# Substitutions in an antibody Fv modelled against Succinivibrio TusD

The target was TusD, a DsrE-family component of the TusBCD sulfur relay complex from Succinivibrio.

Target sequence: MKVLVIIKSPPASQVVHEIATNTIGQLCSNSDVEISGIFFTDSSVSLSSKGICQISSLCNLQENYLKISKNMSIPLFVCGRAFMEQGLAKENICDGFVLSGNMELSMLICSTDKILEF

Starting antibody Fv: VH: QITLKESGPTLVKPTQTLTLTCTVSGFSLTRYTVHWIRQPPGKALEWLGVISIVGLTDYNAAFMSRLTITKDNSKNQVVLTMNNMDPVDTATYYCARVPPEAAVFDYWGQGTLVTVSS VL: DIQMTQSPSSLSASVGDRVTITCKASQDISFLLAWYQQKPGKAPKLLIYDAKSRDTGVPDRFSGSGYGTDFTFTISSLQPEDIATYFCQQTLAFAATFGQGTKLEIK

This is the structural model for those sequences.
């Protein structure tokens, strides 16, 4: 079963992100589940910026997503239009996140069995 | 320096399979999508298909039974394969890059004219 | 499929003239429209994106406008190097569709 995870919530919404990362962890422990990607859009996109680490709790959250991605080979996508609309330049993206857009999201949605949103 | 270059045969006989390779430089296929577009002599551009950052493909419905697009991220190559060529498929074939923030073709290869003739 | 209808199909003008080309979409595409220049034997070059934004290095004489279904591309003062075919493209769908092109010639 292929699952797409979409993250919309602002980085400061700690409870939502705790639920999201715990849910992703539980799905990764299930050998019948494959997470095709984690897609950051709306208010969540600033979590992918290098500048987020000025606040240690948000840096820890960014590091958690990066560890999940590396350990489980799950790509981290960030909506490029939303990222730039927040006034962030392409150079501000933290290594391990990939700027993307509606094209990649649409193709991911069509190729997955279930979508989880946070 | 961002470049894309199409290479492959310039003359193909009817019913044969065309294989074109797009070699890219100055950007990563893990960050940008590459599309194939063709232009029959004196006619409009025709979109053929795309391969996404994670290797998902989508094709123009008119050609989808004959098209395969693959890529090798480590070799910086995107490969178009088109089966059962016909004289009406005579065209200049381009590969082009799309940035994450907009579905525009910001960099194009020089193009390669493929003639399908006995 | 989103169809793009461009007019005129060809245009002849003098250096210094104002040139206007139109593009009509078969459905509402918001501001999601690009304009390309293609010189003979060359690949297309992006000029305008998001209906009115010039790409880096594009001269000020090139401009675009429009929203919804009706779009306009303008060259304010035609230069000799502007001989080319001009295409519009809808950027709403990733399956790009292009206008038929407008061939621009100098009198």
């Amino acid at each position: 079963m292929k699952v797409l995870v979409i993250i919309k919530s602002p980085p400061a919404s700690q409870v939502v992100h705790e639920i999201a990362t715990n849910t992703i962890g539980q799905l990764c422990s299930n050998s019948d589940v494959e997470i095709s990607g984690i897609f950051f859009t709306d208010s969540s996109v600033s979590l992918s910026s290098k500048g987020i680490c000025q606040i240690s709790s948000l840096c820890n959250l960014q590091e958690n997503y990066l560890k999940i991605s590396k350990n489980m080979s799950i790509p981290l996508f960030v909506c490029g239009r939303a990222f730039m609309e927040q006034g962030l330049a392409k150079e501000n993206i933290c290594d391990g996140f990939v700027l993307s857009g509606n094209m990649e999201l649409s193709m991911l949605i069509c190729s997955t069995d279930k979508i989880l949103e946070f | 320096q961002i470049t894309l270059k199409e290479s492959g045969p310039t003359l193909v006989k009817p019913t044969q399979t065309l294989t074109l390779t797009c070699t890219v430089s100055g950007f990563s296929l893990t960050r940008y999508t590459v599309h194939w577009i063709r232009q029959p002599p004196g006619k409009a551009l025709e979109w053929l298909g795309v391969i996404s950052i994670v290797g998902l493909t989508d094709y123009n419905a008119a050609f989808m039974s004959r098209l395969t697009i693959t890529k090798d991220n480590s070799k910086n190559q995107v490969v178009l394969t088109m089966n059962n060529m016909d004289p009406v498929d005579t065209a200049t074939y381009y590969c082009a890059r799309v940035p994450p923030e907009a579905a525009v073709f910001d960099y194009w290869g020089q193009g390669t004219l493929v003639t399908v003739s006995s | 499929d989103i169809q793009m209808t461009q007019s005129p199909s060809s245009l002849s003008a003098s250096v210094g003239d104002r040139v206007t080309i139109t593009c009509k979409a078969s459905q509402d595409i918001s501001f999601l429209l690009a304009w390309y220049q293609q010189k003979p034997g060359k690949a297309p070059k992006l000029l305008i994106y998001d209906a009115k934004s010039r790409d880096t290095g594009v001269p000020d004489r090139f401009s675009g406008s429009g929203y919804g279904t009706d779009f306009t591309f303008t060259i304010s003062s035609l230069q000799p190097e502007d001989i080319a075919t001009y295409f519009c493209q809808q950027t709403l769908a990733f399956a790009a569709t292009f206008g038929q092109g407008t061939k621009l010639e100098i009198k």

All structures and binding outcomes here were computer predictions, not measurements. Antibody residues are marked HC (heavy chain) or LC (light chain) and numbered sequentially along each chain.

The site centred on a target helix bearing Met103, Glu104 and Met107, beside strand residues Phe77 and Val98 to Ser100. In the starting design, HC CDR2 lay against this helix and Phe77, while HC CDR3 reached target Leu99, Met84 and Lys90. LC Asp50 formed a salt bridge with target Arg81.

## Variant 1: glutamate in place of HC Ala103

HC Ala103, in CDR3, had no lasting contact with the target. The predicted outcome of placing glutamate there was an improvement in binding.

The new side chain hydrogen-bonded to the backbone of target Asn102 and Met103. These residues begin a helix, where exposed amide groups and a partial positive charge probably suited a carboxylate. This variant became the working design.

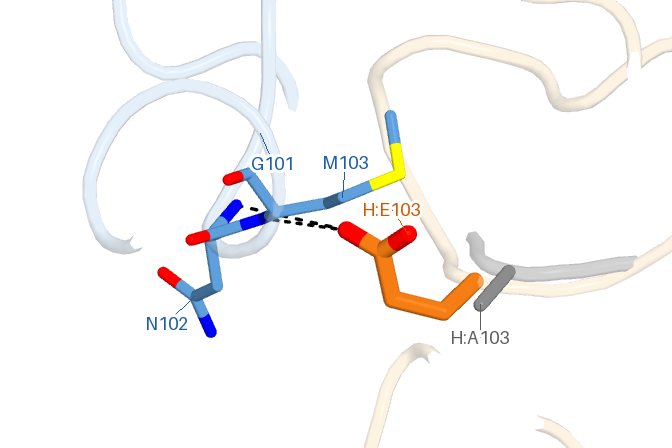
Glutamate (orange) in place of HC Ala103 (gray), with target Gly101, Asn102 and Met103 in blue. Dashes in these pictures mark polar contacts in a single prediction; the text goes by what most predictions agree on, which may be fewer bonds.

## Variant 2: asparagine in place of HC Pro100, aspartate in place of HC Glu103

HC Pro100 rested on target Leu99 and Ser100, while HC Glu103 held the helix backbone. Incorporating both substitutions was predicted to leave affinity about the same, and neither was kept.

Asparagine retained the Leu99 contact, but aspartate only grazed target Asn102 and Met103. A nearby negative charge may have sufficed without direct hydrogen bonds, although aspartate was not tested alone.

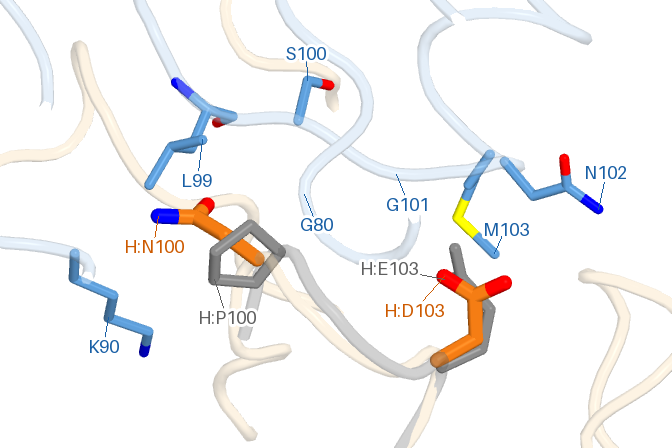
Asparagine in place of HC Pro100 and aspartate in place of HC Glu103, with target Leu99 through Met103.

## Variant 3: tyrosine in place of HC Ser52

HC Ser52, in CDR2, hydrogen-bonded to target Glu104 and touched Met107. Tyrosine left predicted affinity essentially as it was.

The ring lay against target Met103, Glu104 and Met107, so added packing may have offset the lost hydrogen bond. The working design kept serine.

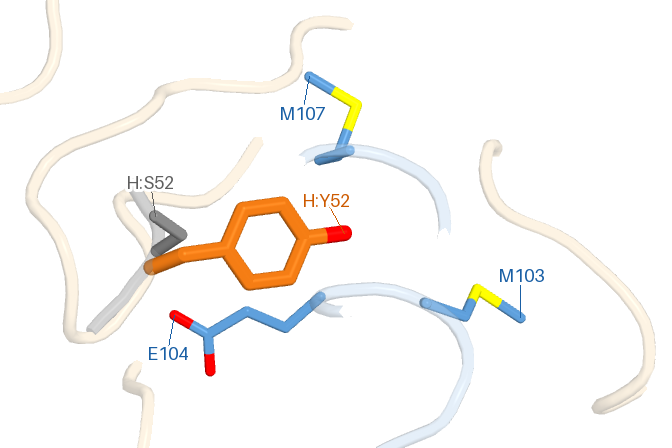
Tyrosine in place of HC Ser52, with target Met103, Glu104 and Met107.

## Variant 4: asparagine in place of HC Ile53

HC Ile53 packed against target Val98, and its backbone hydrogen-bonded to Glu104. The computed outcome of asparagine for target engagement was a loss.

Both contacts gave way to a hydrogen bond with the backbone of target Leu99, apparently a poor exchange beside this nonpolar patch. Isoleucine stayed.

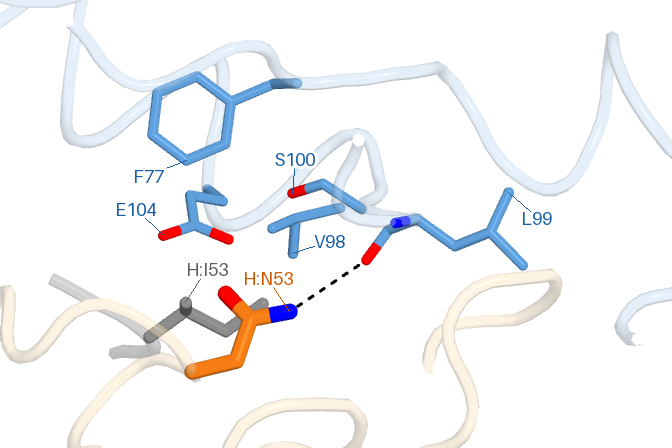
Asparagine in place of HC Ile53, with target Phe77, Val98, Leu99 and Glu104.

## Variant 5: phenylalanine in place of HC Pro100

The CDR3 proline touched target Leu99 and Ser100. Incorporating phenylalanine did not appreciably alter modelled affinity, so proline remained.

The larger ring kept those contacts and added target Gly80, Met84 and Lys90. However, HC Glu101 lost its salt bridge to Lys90, which may have cancelled any gain.

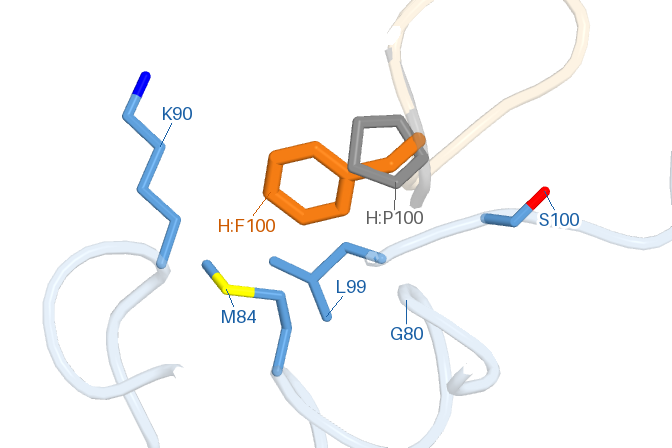
Phenylalanine in place of HC Pro100, with target Met84, Lys90, Leu99 and Ser100.

## Variant 6: methionine in place of HC Arg31, histidine in place of HC Ile53

HC Arg31, in CDR1, brushed target Ile93 and Phe97 to Leu99, while HC Ile53 engaged Val98 and Glu104. This pair greatly weakened predicted affinity and was dropped.

No reliable bound structure emerged to explain why. Variant 4 cast suspicion on the removal of isoleucine, but methionine could also have contributed.

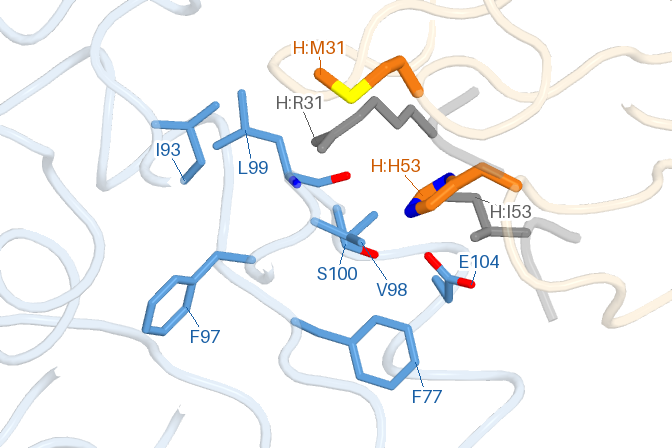
Methionine in place of HC Arg31 and histidine in place of HC Ile53, with target Phe77, Ile93, Val98 and Glu104.

## Variant 7: lysine in place of HC Ser52

The small serine sat against target Glu104 and Met107. The predicted outcome of lysine for binding was a large loss, and serine stayed.

The complex could not be modelled with confidence. Since tyrosine had been tolerated, size alone seemed an unlikely cause. Burying a charge may have been costly, even near an acidic target residue.

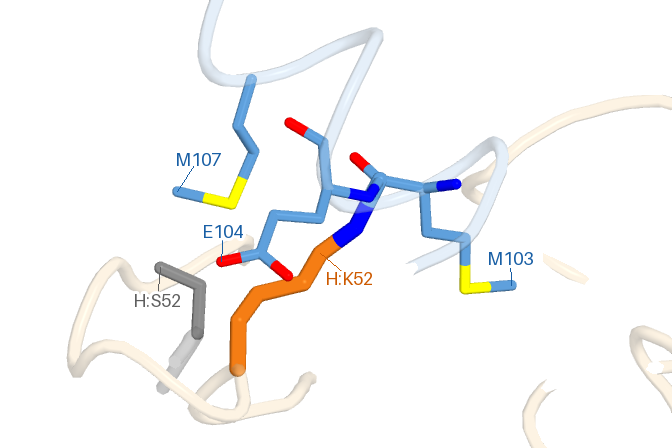
Lysine in place of HC Ser52, with target Met103, Glu104 and Met107.

## Variant 8: asparagine in place of HC Pro100

This time asparagine alone replaced the proline lying on target Leu99 and Ser100. Incorporating it made little difference to expected affinity, and it was not adopted.

It preserved both contacts and added a hydrogen bond to the Leu99 backbone. With proline, phenylalanine and asparagine faring alike, the position appeared permissive.

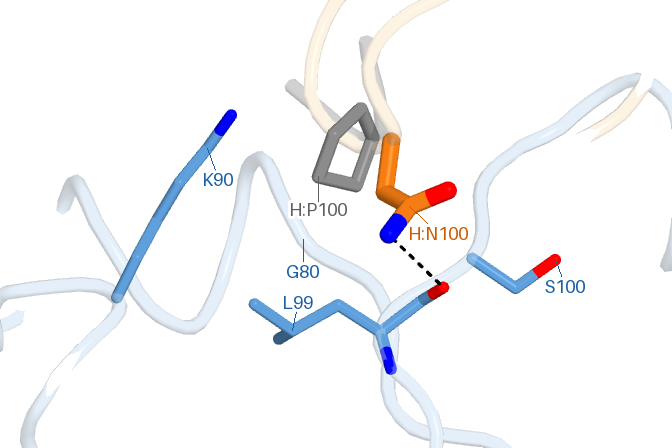
Asparagine in place of HC Pro100, with target Gly80, Lys90, Leu99 and Ser100.

## Variant 9: tryptophan in place of HC Glu103

HC Glu103 hydrogen-bonded to the backbone of target Asn102 and Met103. Tryptophan sharply weakened predicted affinity, so glutamate was retained.

The antibody's placement was too uncertain for contacts to be read. Plausibly, a bulky neutral ring could not stand in for a carboxylate at the start of the helix.

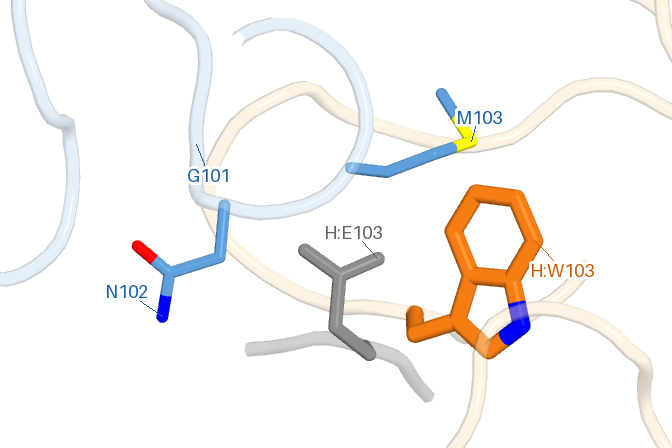
Tryptophan in place of HC Glu103, with target Gly101, Asn102 and Met103.

## Variant 10: isoleucine in place of HC Thr33, tryptophan in place of HC Ala102

HC Thr33, in CDR1, contacted target Met103, while HC Ala102, in CDR3, scarcely reached Arg81. The modelled outcome of the pair for target engagement was an improvement.

Isoleucine packed against target Met103 and Glu104, and tryptophan against Arg81. HC His35 and HC Val98 also gained contact with Met103, although some contacts elsewhere disappeared, including the backbone hydrogen bond from HC Glu101 to Arg81. Better enclosure of the methionine, an aromatic face beside the arginine, or both could have explained the gain. Both substitutions entered the working design.

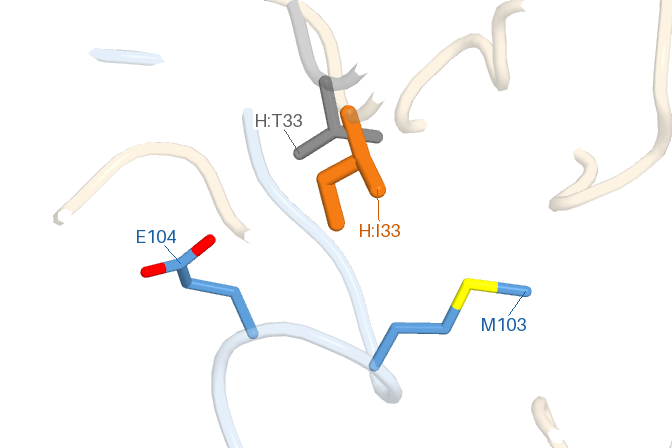
Isoleucine in place of HC Thr33, with target Met103 and Glu104.

## Variant 11: valine in place of LC Phe94

LC Phe94, in CDR3, lay against target Met103 and Ser106. Incorporating valine was predicted to boost affinity.

Valine kept the Met103 contact and exchanged Ser106 for Met107. A compact, branched side chain probably fitted the two methionines better than the ring had. It was carried forward.

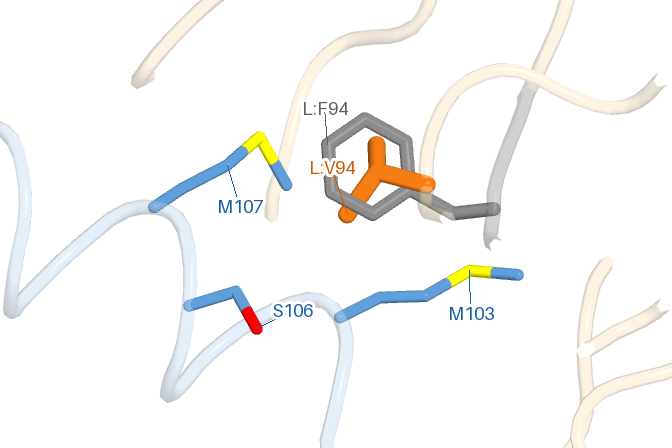
Valine in place of LC Phe94, with target Met103, Ser106 and Met107.

## Variant 12: tyrosine in place of HC Thr30, isoleucine in place of HC Glu103

HC Thr30 only skimmed target Val98, whereas HC Glu103 lay along Gly101 to Met103 and hydrogen-bonded to the helix backbone. Together the substitutions greatly weakened computed affinity and were discarded.

Tyrosine remained peripheral, while isoleucine touched only target Met103, without hydrogen bonds. HC Ile33 and HC Ile53 also lost packing against Glu104. Removing the carboxylate seemed the likelier cause, in line with variant 9.

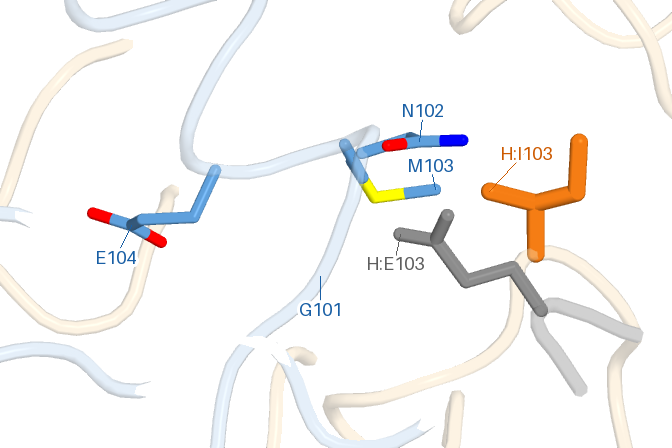
Isoleucine in place of HC Glu103, with target Gly101 through Glu104.

## Variant 13: glycine in place of HC Val54, methionine in place of HC Val98

HC Val54 touched target Phe77 and hydrogen-bonded through its backbone to Glu104. HC Val98 touched target Met103. The predicted outcome for binding was a loss, so both valines stayed.

Glycine kept the hydrogen bond, but neither it nor HC Ile53 reached Phe77. Methionine still met target Met103, while HC His35 no longer did. Uncovering Phe77 or crowding Met103 could have been responsible.

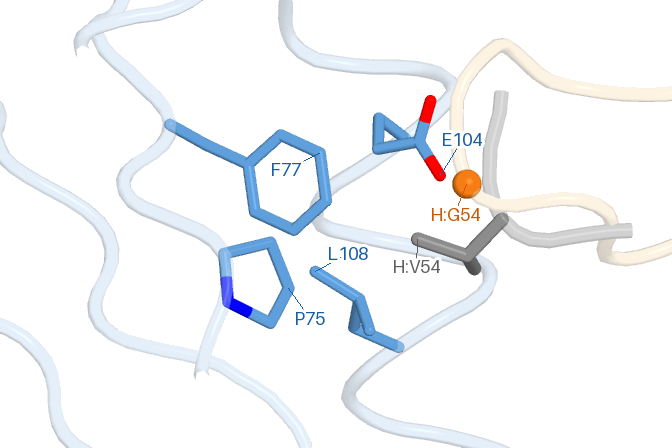
Glycine in place of HC Val54, with target Pro75, Phe77, Glu104 and Leu108.

## Variant 14: tyrosines in place of HC Val54 and HC Glu103

HC Val54 engaged target Phe77 and Glu104, and HC Glu103 capped the helix. Incorporating both tyrosines was predicted to reduce affinity severely, and neither was kept.

HC Tyr54 packed against target Pro75 and Phe77, and HC Tyr103 against Arg81 and Asn102, but both positions lost their hydrogen bonds. The new packing apparently could not replace those polar interactions, though each substitution's share was unresolved.

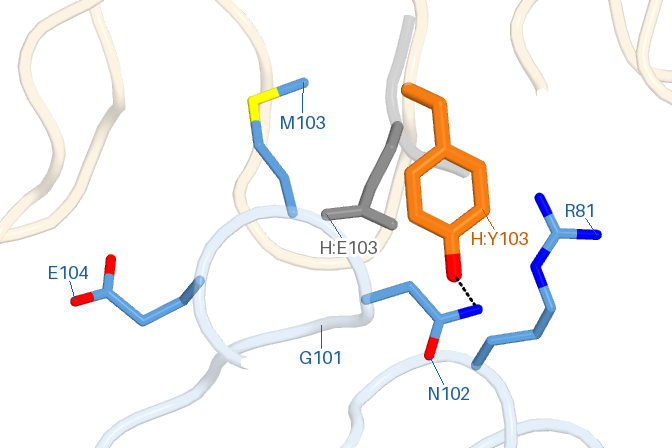
Tyrosine in place of HC Glu103, with target Arg81 and Gly101 through Glu104.

## Variant 15: arginine in place of HC Tyr32, serine in place of HC Asp58

HC Tyr32 and HC Asp58 made only glancing contact with target Lys90 and Met107, respectively. The pair left predicted affinity much as it was and was not adopted.

Arginine brushed target Leu99 and serine brushed Met107, suggesting that both positions were peripheral. HC Glu103 lost its Gly101 contact and one hydrogen bond without evident cost.

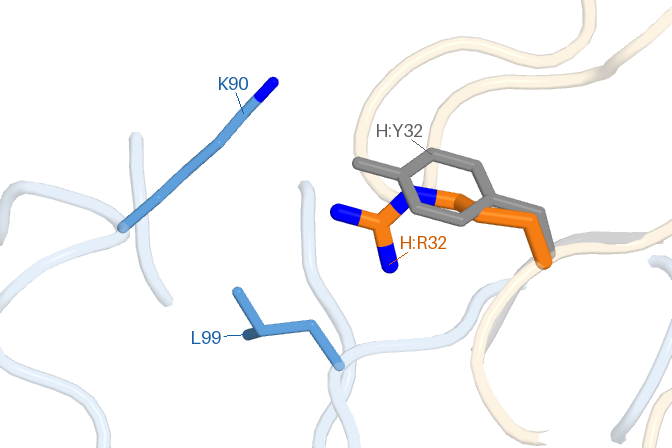
Arginine in place of HC Tyr32, with target Lys90 and Leu99.

## The final design and what the predictions favored

The best design was variant 11, which combined HC Ile33, HC Trp102, HC Glu103 and LC Val94. Its predicted binding was far better than the starting design's, and its interface was modelled with confidence.

Final sequence: VH: QITLKESGPTLVKPTQTLTLTCTVSGFSLTRYIVHWIRQPPGKALEWLGVISIVGLTDYNAAFMSRLTITKDNSKNQVVLTMNNMDPVDTATYYCARVPPEWEVFDYWGQGTLVTVSS VL: DIQMTQSPSSLSASVGDRVTITCKASQDISFLLAWYQQKPGKAPKLLIYDAKSRDTGVPDRFSGSGYGTDFTFTISSLQPEDIATYFCQQTLAVAATFGQGTKLEIK

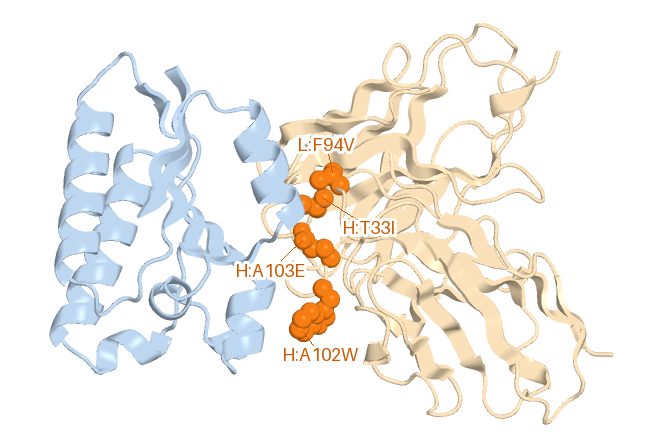
The final complex, with the target in pale blue, the antibody in pale orange and side chains differing from the start as orange spheres.

The predictions most clearly favored an acidic side chain at HC 103, facing the start of the target helix. They also favored compact nonpolar residues around target Met103 and Met107, including LC Val94, HC Ile33 and HC Val98, with HC Val50 and HC Leu56 completing that surface. HC Ile53 and HC Val54 supplied aliphatic cover for target Phe77, while their backbones and HC Ser52 hydrogen-bonded to Glu104.

HC Trp102, against target Arg81 and Met84, was favored in combination with HC Ile33. The salt bridges from HC Glu101 to target Lys90 and from LC Asp50 to Arg81 persisted, though neither acid was varied. HC 100 tolerated different side chains without benefit.

The predictions argued against large neutral residues at HC 103, lysine at HC 52, polar residues at HC 53 and, less certainly, glycine at HC 54. Extra contacts offered no predicted gain in several variants that gave up a hydrogen bond or salt bridge to make them.